Client: The target is a DUF5655 domain-containing protein from Bacillaceae: MKYKSVEEIFPLMKDELNRKMAKKIYYFIEENFTDIENVSLRRCISIAKKGFIKFATITPENGNSLLLHFPSEIRDNLLTQKEKFSVQYEKPKRELYINQINIPFAYIHDVNELYNLLKIAFDNPRRIRNKS

The starting antibody Fv, numbered sequentially along each chain, is: VH: QVQLVQSGAEVKKPGASVKVSCKAFGYNFLKSIIHWVRQAPGQGLEWVGWILISNGKTNYAQKFQGRVTMTRDTSISTAYMELSRLRSDDTAVYYCARMEVDYQDLDIWGQGTMVTVSS VL: DIQMTQSPSSVSASVGDRVTIACRASESIIDELNWYQQRPGKAPQLLIYAATYLDSGVPSRFSGSGSGTDFTLTINSLQPEDFATYYCQQAYSDSYTFGGGTKLEIK

Structure prediction before any mutation:
């Protein structure tokens, strides 16, 4: 199912606090980063820098989370540097999700805490492979 | 040139084991995952498992748990799949395939290894 | 494990036709779906990854669409070399299961 706008996706987050957080995260990203586009408006919101693979996903699945996407070396480095950031994050439970970190909404007290992680993701997007 | 080259065809009796090799060329083997996928004659593709080359961690399809072992030797850029207690319904072509660490797809496939199990 | 159901199991079409192949997941896989082409007697080849991205060298007549549970592979102008079996595969769970395949026959 594809939606025309992000506003149609927010109700998939049934809890009121989770819906508010999803909106705060989405508009925080839109406010702070340029040359971005929504590359998926289905059951989730995936956001990419134009010409690259998504760097962020806002999803109602797995307890309502922000996923940030990185090349694997950067992601692994971030797992050793958690104390440098005011928001907590975790490695995904899937063994082969080696390109992302998981930030449950419950770990986010203020979306401004996300800026440095978002900037790392935005500045280091994975490239679309099918160019020649 | 990026490629995966597999060991030759095997004929085995029921109850035996087979070990298929998959040698990688032309890319950084340590930055990959090797999947094993089999295809019985006239049938579709069946996922067997994967091995993360950097640390050797594996995951196997439930039906192969306890019978399959996947290993690698990083010094020769080679992955292995060993299947034990073979039965006739294990007769298939066994493929290895690469997944790069930054993606979730199988972009390079080996040529396949026919394993025939007959009494 | 996530079950992947392809339909139809086979399809016959003429050169120049538009062909669509469906793939359905037993639970949401977001956009973590790959398509593979397998010609008779050959290893499979990656066609589309992450539901919509064409692999390097894949002709533009191929396209992928869908998300969640329902996905489609489209060939917009069928060519004789497209005579093959097509497989979808979920890449959402650690078990990477395949669909049952769709055999495309040219008639």
């Amino acid at each position: 199912m594809k939606y025309k706008s992000v506003e149609e996706i927010f109700p998939l987050m049934k809890d009121e606090l989770n819906r508010k957080m999803a909106k705060k995260i989405y508009y925080f990203i839109e406010e702070n980063f340029t040359d971005i586009e929504n590359v998926s408006l289905r059951r989730c919101i995936s956001i990419a820098k134009k010409g690259f693979i998504k760097f962020a996903t806002i999803t109602p699945e797995n307890g309502n989370s922000l996923l940030l996407h990185f090349p694997s070396e950067i992601r692994d480095n971030l797992l050793t540097q958690k104390e440098k950031f005011s928001v907590q994050y975790e490695k995904p439970k899937r063994e082969l999700y080696i390109n992302q970190i998981n930030i449950p909404f419950a770990y986010i007290h203020d979306v401004n805490e996300l800026y440095n992680l978002l900037k790392i993701a935005f500045d280091n997007p994975r490239r679309i492979r099918n160019k020649s | 040139q990026v490629q995966l080259v597999q060991s030759g065809a095997e004929v085995k009796k029921p109850g035996a084991s087979v070990k298929v090799s998959c040698k990688a060329f032309g890319y950084n083997f340590l930055k990959s995952i090797i999947h094993w996928v089999r295809q019985a004659p006239g049938q579709g593709l069946e996922w067997v498992g994967w091995i993360l080359i950097s640390n050797g961690k594996t995951n196997y399809a439930q039906k192969f748990q306890g019978r399959v072992t996947m290993t690698r030797d990083t010094s020769i850029s080679t992955a292995y799949m060993e299947l034990s207690r073979l039965r006739s319904d294990d007769t298939a072509v066994y493929y290895c395939a690469r997944m790069e660490v930054d993606y979730q797809d199988l972009d390079i496939w080996g040529q396949g290894t026919m394993v025939t199990v007959s009494s | 494990d996530i079950q992947m159901t392809q339909s139809p199991s086979s399809v016959s079409a003429s050169v120049g036709d538009r062909v669509t192949i469906a793939c359905r997941a037993s639970e949401s896989i977001i956009d973590e779906l790959n398509w593979y082409q397998q010609r008779p007697g050959k290893a499979p080849q990656l066609l589309i990854y992450a539901a919509t991205y064409l692999d390097s060298g894949v002709p533009s007549r191929f396209s992928g669409s869908g998300s969640g549970t329902d996905f489609t592979l489209t060939i917009n102008s069928l060519q004789p070399e497209d005579f093959a079996t097509y497989y979808c595969q979920q890449a959402y769970s650690d078990s990477y299961t395949f669909g049952g395949g769709t055999k495309l026959e040219i008639k």

Consultant: All structures and binding outcomes here are predictions, with no measurements behind them.

Client: The first round puts glutamine in place of VL Thr52, which has no steady contact, and aspartate in place of VL Ser93, which grazes target Arg94. How is the favourability of binding affected?

Consultant: It is predicted to go up, and this becomes the baseline. VL Gln52 only brushes target Val39, and VL Asp93 target Arg94, so the contacts don't explain the gain.

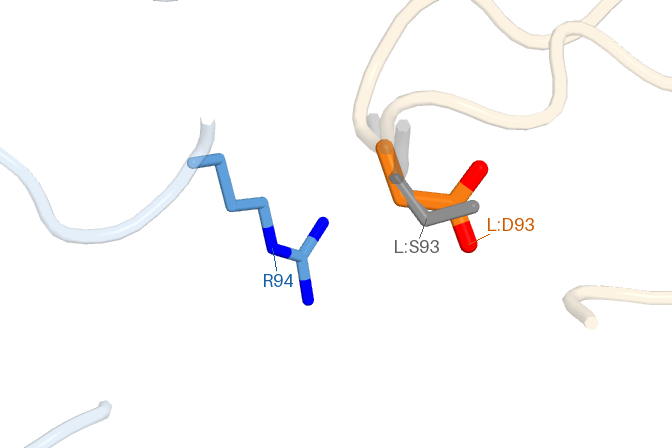
Aspartate (orange, new) in place of VL Ser93 (gray, old), beside target Arg94 (blue). Here and below, any dashes link polar atoms that lie close in one sampled model; the description keeps to bonds found in a majority of the models.

Client: VL Asp94 hydrogen-bonds to the backbone of target Glu95. Does arginine in its place improve complementarity?

Consultant: No, predicted binding worsens greatly, so the aspartate stays. No reliable pose emerges, but a long, positive side chain may be unwelcome beside target Arg94.

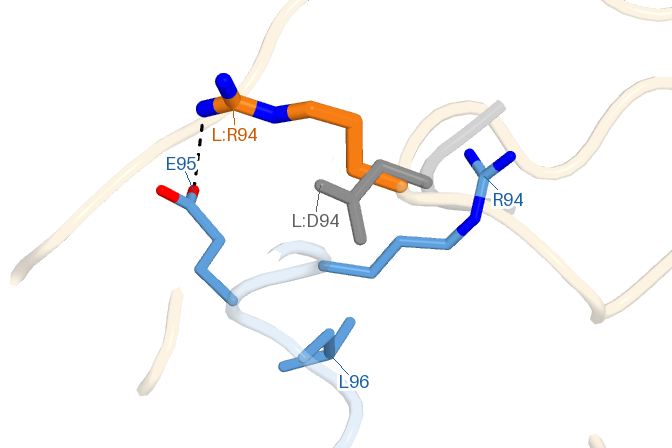
Arginine in place of VL Asp94, with target Arg94, Glu95 and Leu96.

Client: VL Asp31 forms a salt bridge with target Lys54. Is tyrosine in its place an improvement?

Consultant: No, a large predicted regression, and it is dropped. The pose is uncertain, though losing the charge that pairs with the lysine is a plausible cause.

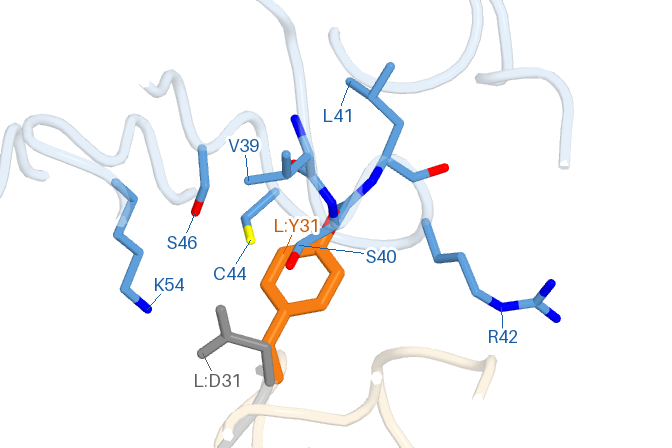
Tyrosine in place of VL Asp31, laid onto the earlier design's pose, with target Leu41, Arg42 and Lys54.

Client: Next come arginine in place of VH Gln104, methionine in place of VL Ile30 and serine in place of VL Ala91. The old residues respectively bond to the target's Leu96 backbone, rest against its Cys44 and graze its Tyr97. Is stronger binding likely?

Consultant: Yes, the prediction favors it, and all three join the baseline. VH Arg104 keeps the backbone bond and adds packing against target Tyr97. VL Met30 reaches target Thr57 and Leu67 as well as Cys44, while VL Ser91 makes no steady contact. The longer side chains may fill the interface better, but no swap can be credited alone.

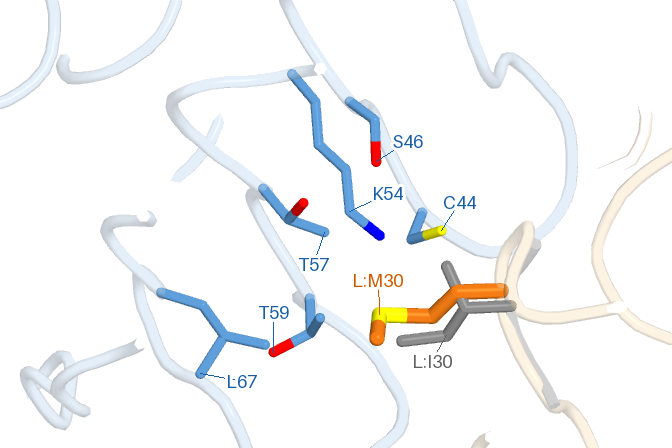
Methionine in place of VL Ile30, with target Cys44, Thr57 and Leu67.

Client: How does recognition change with glutamate in place of VL Asp55, which skims target Arg129, and tryptophan in place of VL Tyr96, which lies against target Leu96?

Consultant: Modelled recognition improves, and both carry forward. VL Glu55 forms a salt bridge with target Arg129, and VL Asp93 gains one with target Arg94. VL Trp96 still meets the leucine, perhaps covering it better with its larger ring. This round cannot separate the two swaps.

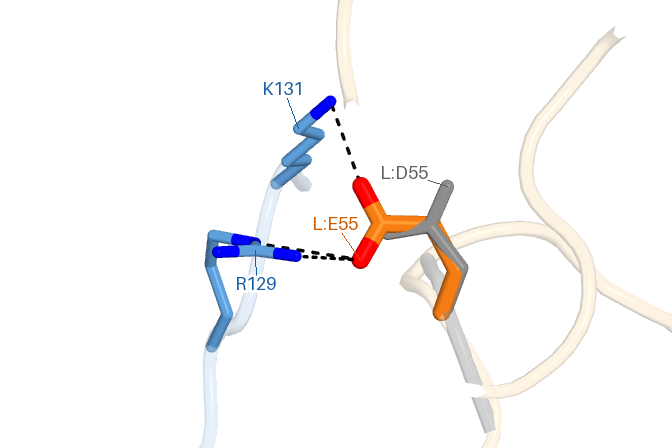
Glutamate in place of VL Asp55, with target Arg129 and Lys131.

Client: Framework residue VL Tyr49 lies against target Arg129 and hydrogen-bonds to its backbone. Is valine in its place deleterious?

Consultant: Yes, predicted binding weakens, so the tyrosine stays. Valine makes no steady contact, probably because it is short and lacks the hydroxyl. The salt bridges to target Lys54 and packing against target Ile128 also disappear.

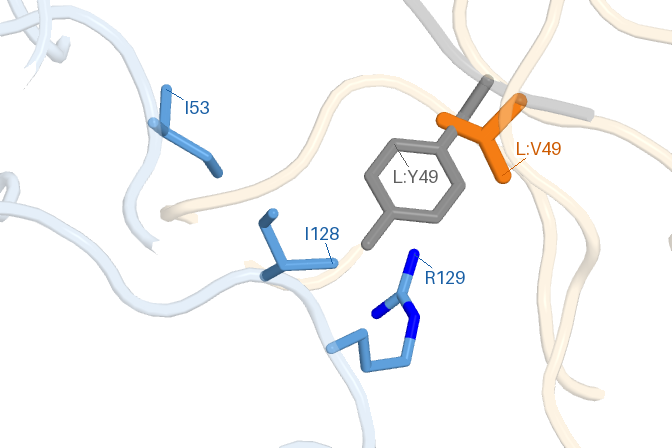
Valine in place of VL Tyr49, with target Ile53, Ile128 and Arg129.

Client: VL Tyr92 touches target Arg94 and bonds through its backbone to target Tyr97, while VL Asp93 pairs with that arginine. How does favourability respond to valine in place of the tyrosine and tyrosine in place of the aspartate?

Consultant: It is computed to go down, and the baseline stands. VL Val92 only grazes target Tyr97. VL Tyr93 takes over the packing and backbone bond but cannot replace the salt bridge, which may account for the loss.

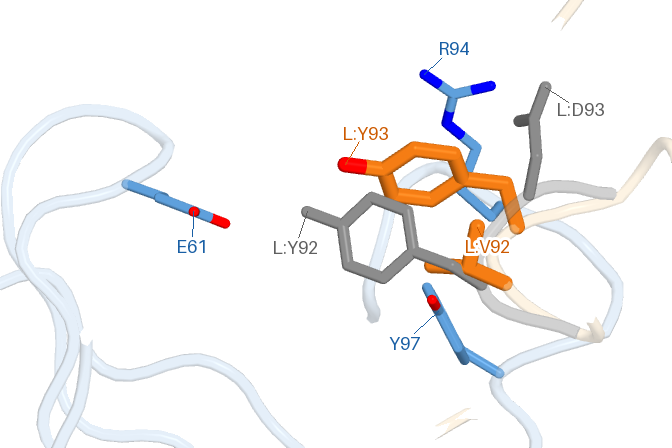
Valine in place of VL Tyr92 and tyrosine in place of VL Asp93, with target Glu61, Arg94 and Tyr97.

Client: Consider asparagine in place of VH Lys57, aspartate in place of VH Val101 and phenylalanine in place of VL Met30. On the target, the lysine touches Glu95, the valine Ser72 and Ile98, and the methionine Cys44. Does complementarity improve?

Consultant: No, expected binding worsens sharply, and none is kept. VH Asn57 hydrogen-bonds to target Glu95, VH Asp101 bonds to target Ser72, and VL Phe30 adds contact with target Glu61. However, packing against target Ile98 goes, as do VH Asp102's bond to the serine's side chain and VL Glu32's bridge to target Lys54. Those losses may outweigh the gains.

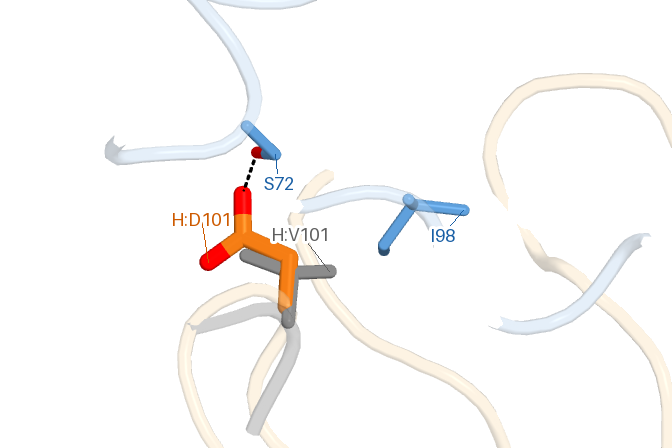
Aspartate in place of VH Val101, with target Ser72 and Ile98.

Client: What about alanine in place of that same VH Val101, with leucine in place of VL Asp94, which now bonds to the backbones of target Glu95 and Leu96? Is that an improvement?

Consultant: No, a steep predicted regression, so both are discarded. VH Ala101 hardly reaches the valine's partners, and VL Leu94 touches target Arg94 without those hydrogen bonds. Both rounds replacing VL Asp94 fare badly, suggesting that its carboxylate matters, though alanine may share the blame here.

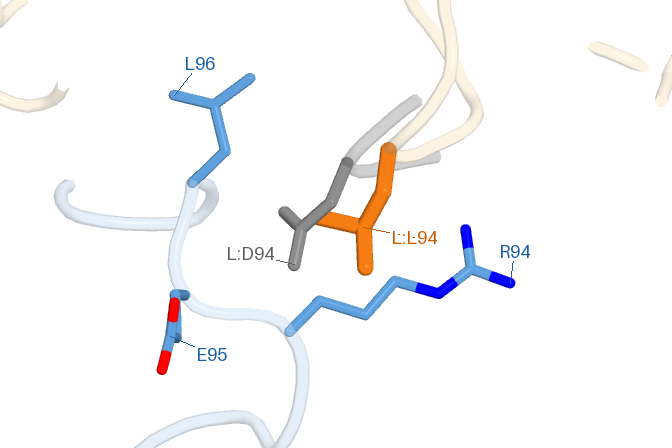
Leucine in place of VL Asp94, with target Arg94, Glu95 and Leu96.

Client: Is binding likely to strengthen with asparagine in place of VH Val101, plus glutamine in place of VH Ile108, which has no steady target contact?

Consultant: No, the pair is predicted to be about neutral, and the baseline holds. VH Asn101 retains the valine's contact with target Ile98 and backbone bond to target Asn99, which may be enough. VH Gln108 stays unengaged.

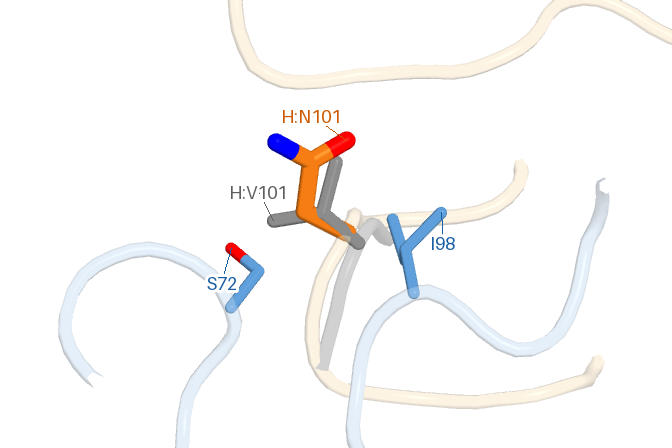
Asparagine in place of VH Val101, with target Ser72 and Ile98.

Client: VH Trp50 covers target Glu95 and Leu96, and VH Asp102 hydrogen-bonds with target Ser72, Asn99 and Arg126. How is recognition altered by isoleucine in place of the tryptophan and serine in place of the aspartate?

Consultant: Modelled recognition worsens greatly, and neither is kept. VH Ile50 holds only the leucine, which loses contact with VH Ile33 and VH Met99, and VH Ser102 merely brushes the aspartate's partners. The smaller residues probably loosen both a hydrophobic cluster and a polar network.

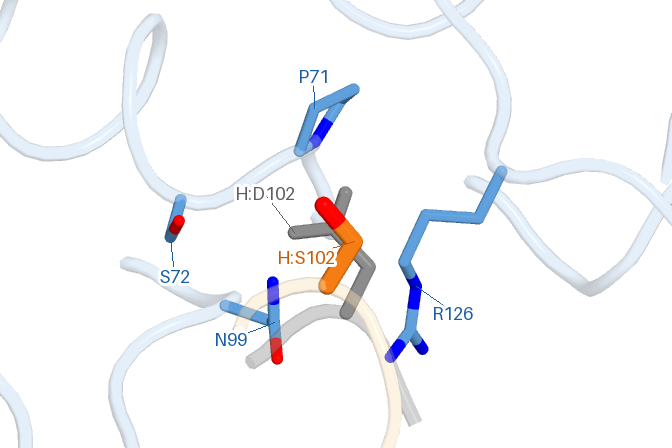
Serine in place of VH Asp102, with target Pro71, Ser72, Asn99 and Arg126.

Client: Is it deleterious to put isoleucine in place of VH Met99, which touches target Leu96, and phenylalanine in place of VL Met30, which touches target Cys44?

Consultant: Yes, severely so in the prediction, and both methionines stay. Neither replacement makes steady contact. Flexible chains may fit these sites better than branched or aromatic ones, although neither swap appears alone.

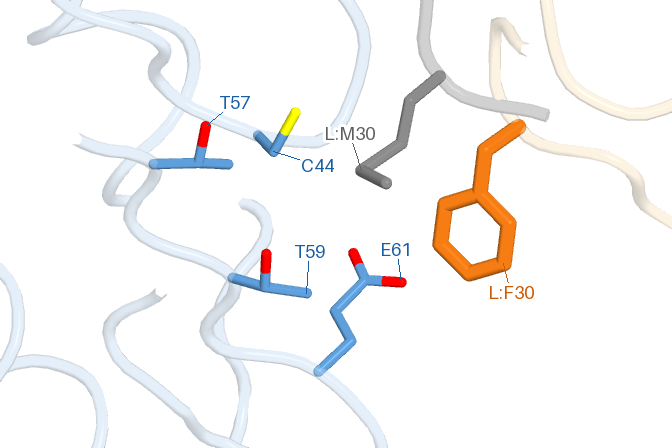
Phenylalanine in place of VL Met30, with target Cys44, Thr57, Thr59 and Glu61.

Client: Take aspartate in place of VL Tyr49, which holds target Arg129, and glutamate in place of VL Asp93, which pairs with target Arg94. What happens to favourability?

Consultant: It is computed to fall a long way, leaving the baseline unchanged. VL Asp49 makes no steady contact, and VL Glu93 loses the salt bridge despite keeping the charge. As with valine, the tyrosine's reach is probably missed.

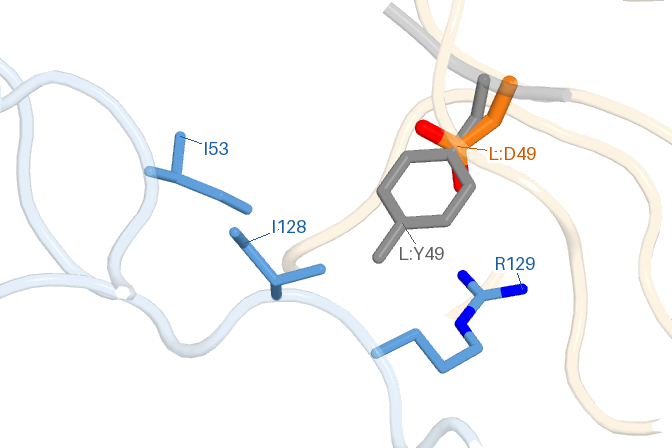
Aspartate in place of VL Tyr49, with target Ile53, Ile128 and Arg129.

Client: VL Glu55 has a salt bridge with target Arg129. Does putting aspartate back in its place improve complementarity?

Consultant: Yes, predicted binding improves, giving a new baseline. VL Asp55 only skims the arginine, but VH Asp107 regains a bridge to it, so the acids may have been competing. The result also suggests that VL Trp96 drives the earlier paired gain.

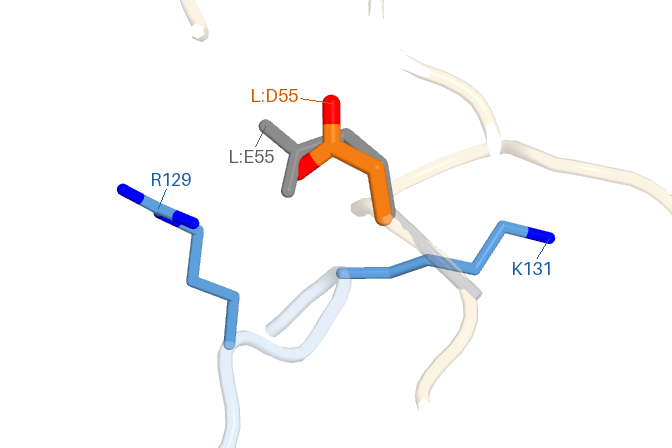
Aspartate in place of VL Glu55, with target Arg129 and Lys131.

Client: Which design is best overall?

Consultant: That one, predicted to bind far better than the start. It carries VH Arg104 with VL Met30, Gln52, Ser91, Asp93 and Trp96: VH: QVQLVQSGAEVKKPGASVKVSCKAFGYNFLKSIIHWVRQAPGQGLEWVGWILISNGKTNYAQKFQGRVTMTRDTSISTAYMELSRLRSDDTAVYYCARMEVDYRDLDIWGQGTMVTVSS VL: DIQMTQSPSSVSASVGDRVTIACRASESIMDELNWYQQRPGKAPQLLIYAAQYLDSGVPSRFSGSGSGTDFTLTINSLQPEDFATYYCQQSYDDSWTFGGGTKLEIK

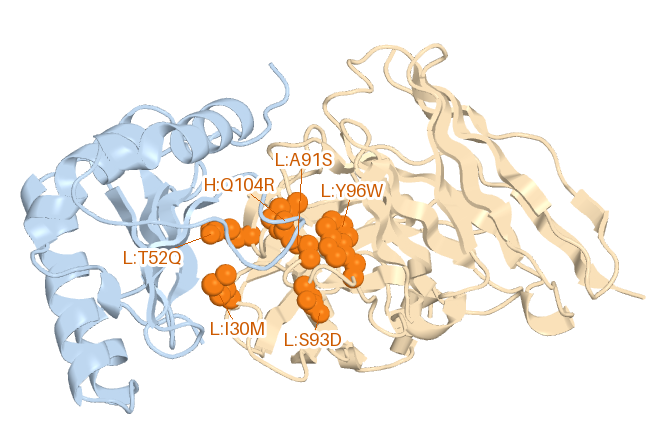
The final complex, with the target pale blue, the binder pale orange and side chains that differ from the start as orange spheres.

Client: What does this target want from a binder?

Consultant: The predictions favor hydrophobic side chains around target Leu96, from VH Ile33, Trp50 and Met99 and VL Trp96. They also favor long, flexible ones at VH 104 and VL 30, against target Tyr97 and Cys44 respectively.

Acids suit the basic patches: VL Asp31 and Glu32 for target Lys54, VL Asp93 for target Arg94, and VH Glu100, Asp105 and Asp107 for target Arg129, alongside the ring of VL Tyr49. Aspartates at VL 94 and VH 102 supply hydrogen bonds, while VH 101 accepts valine or asparagine.

The predictions argue against removing those acids, shortening VL Tyr49 or trimming the cluster around the leucine. An added salt bridge is no guarantee either, since VL 55 fares better with the shorter aspartate.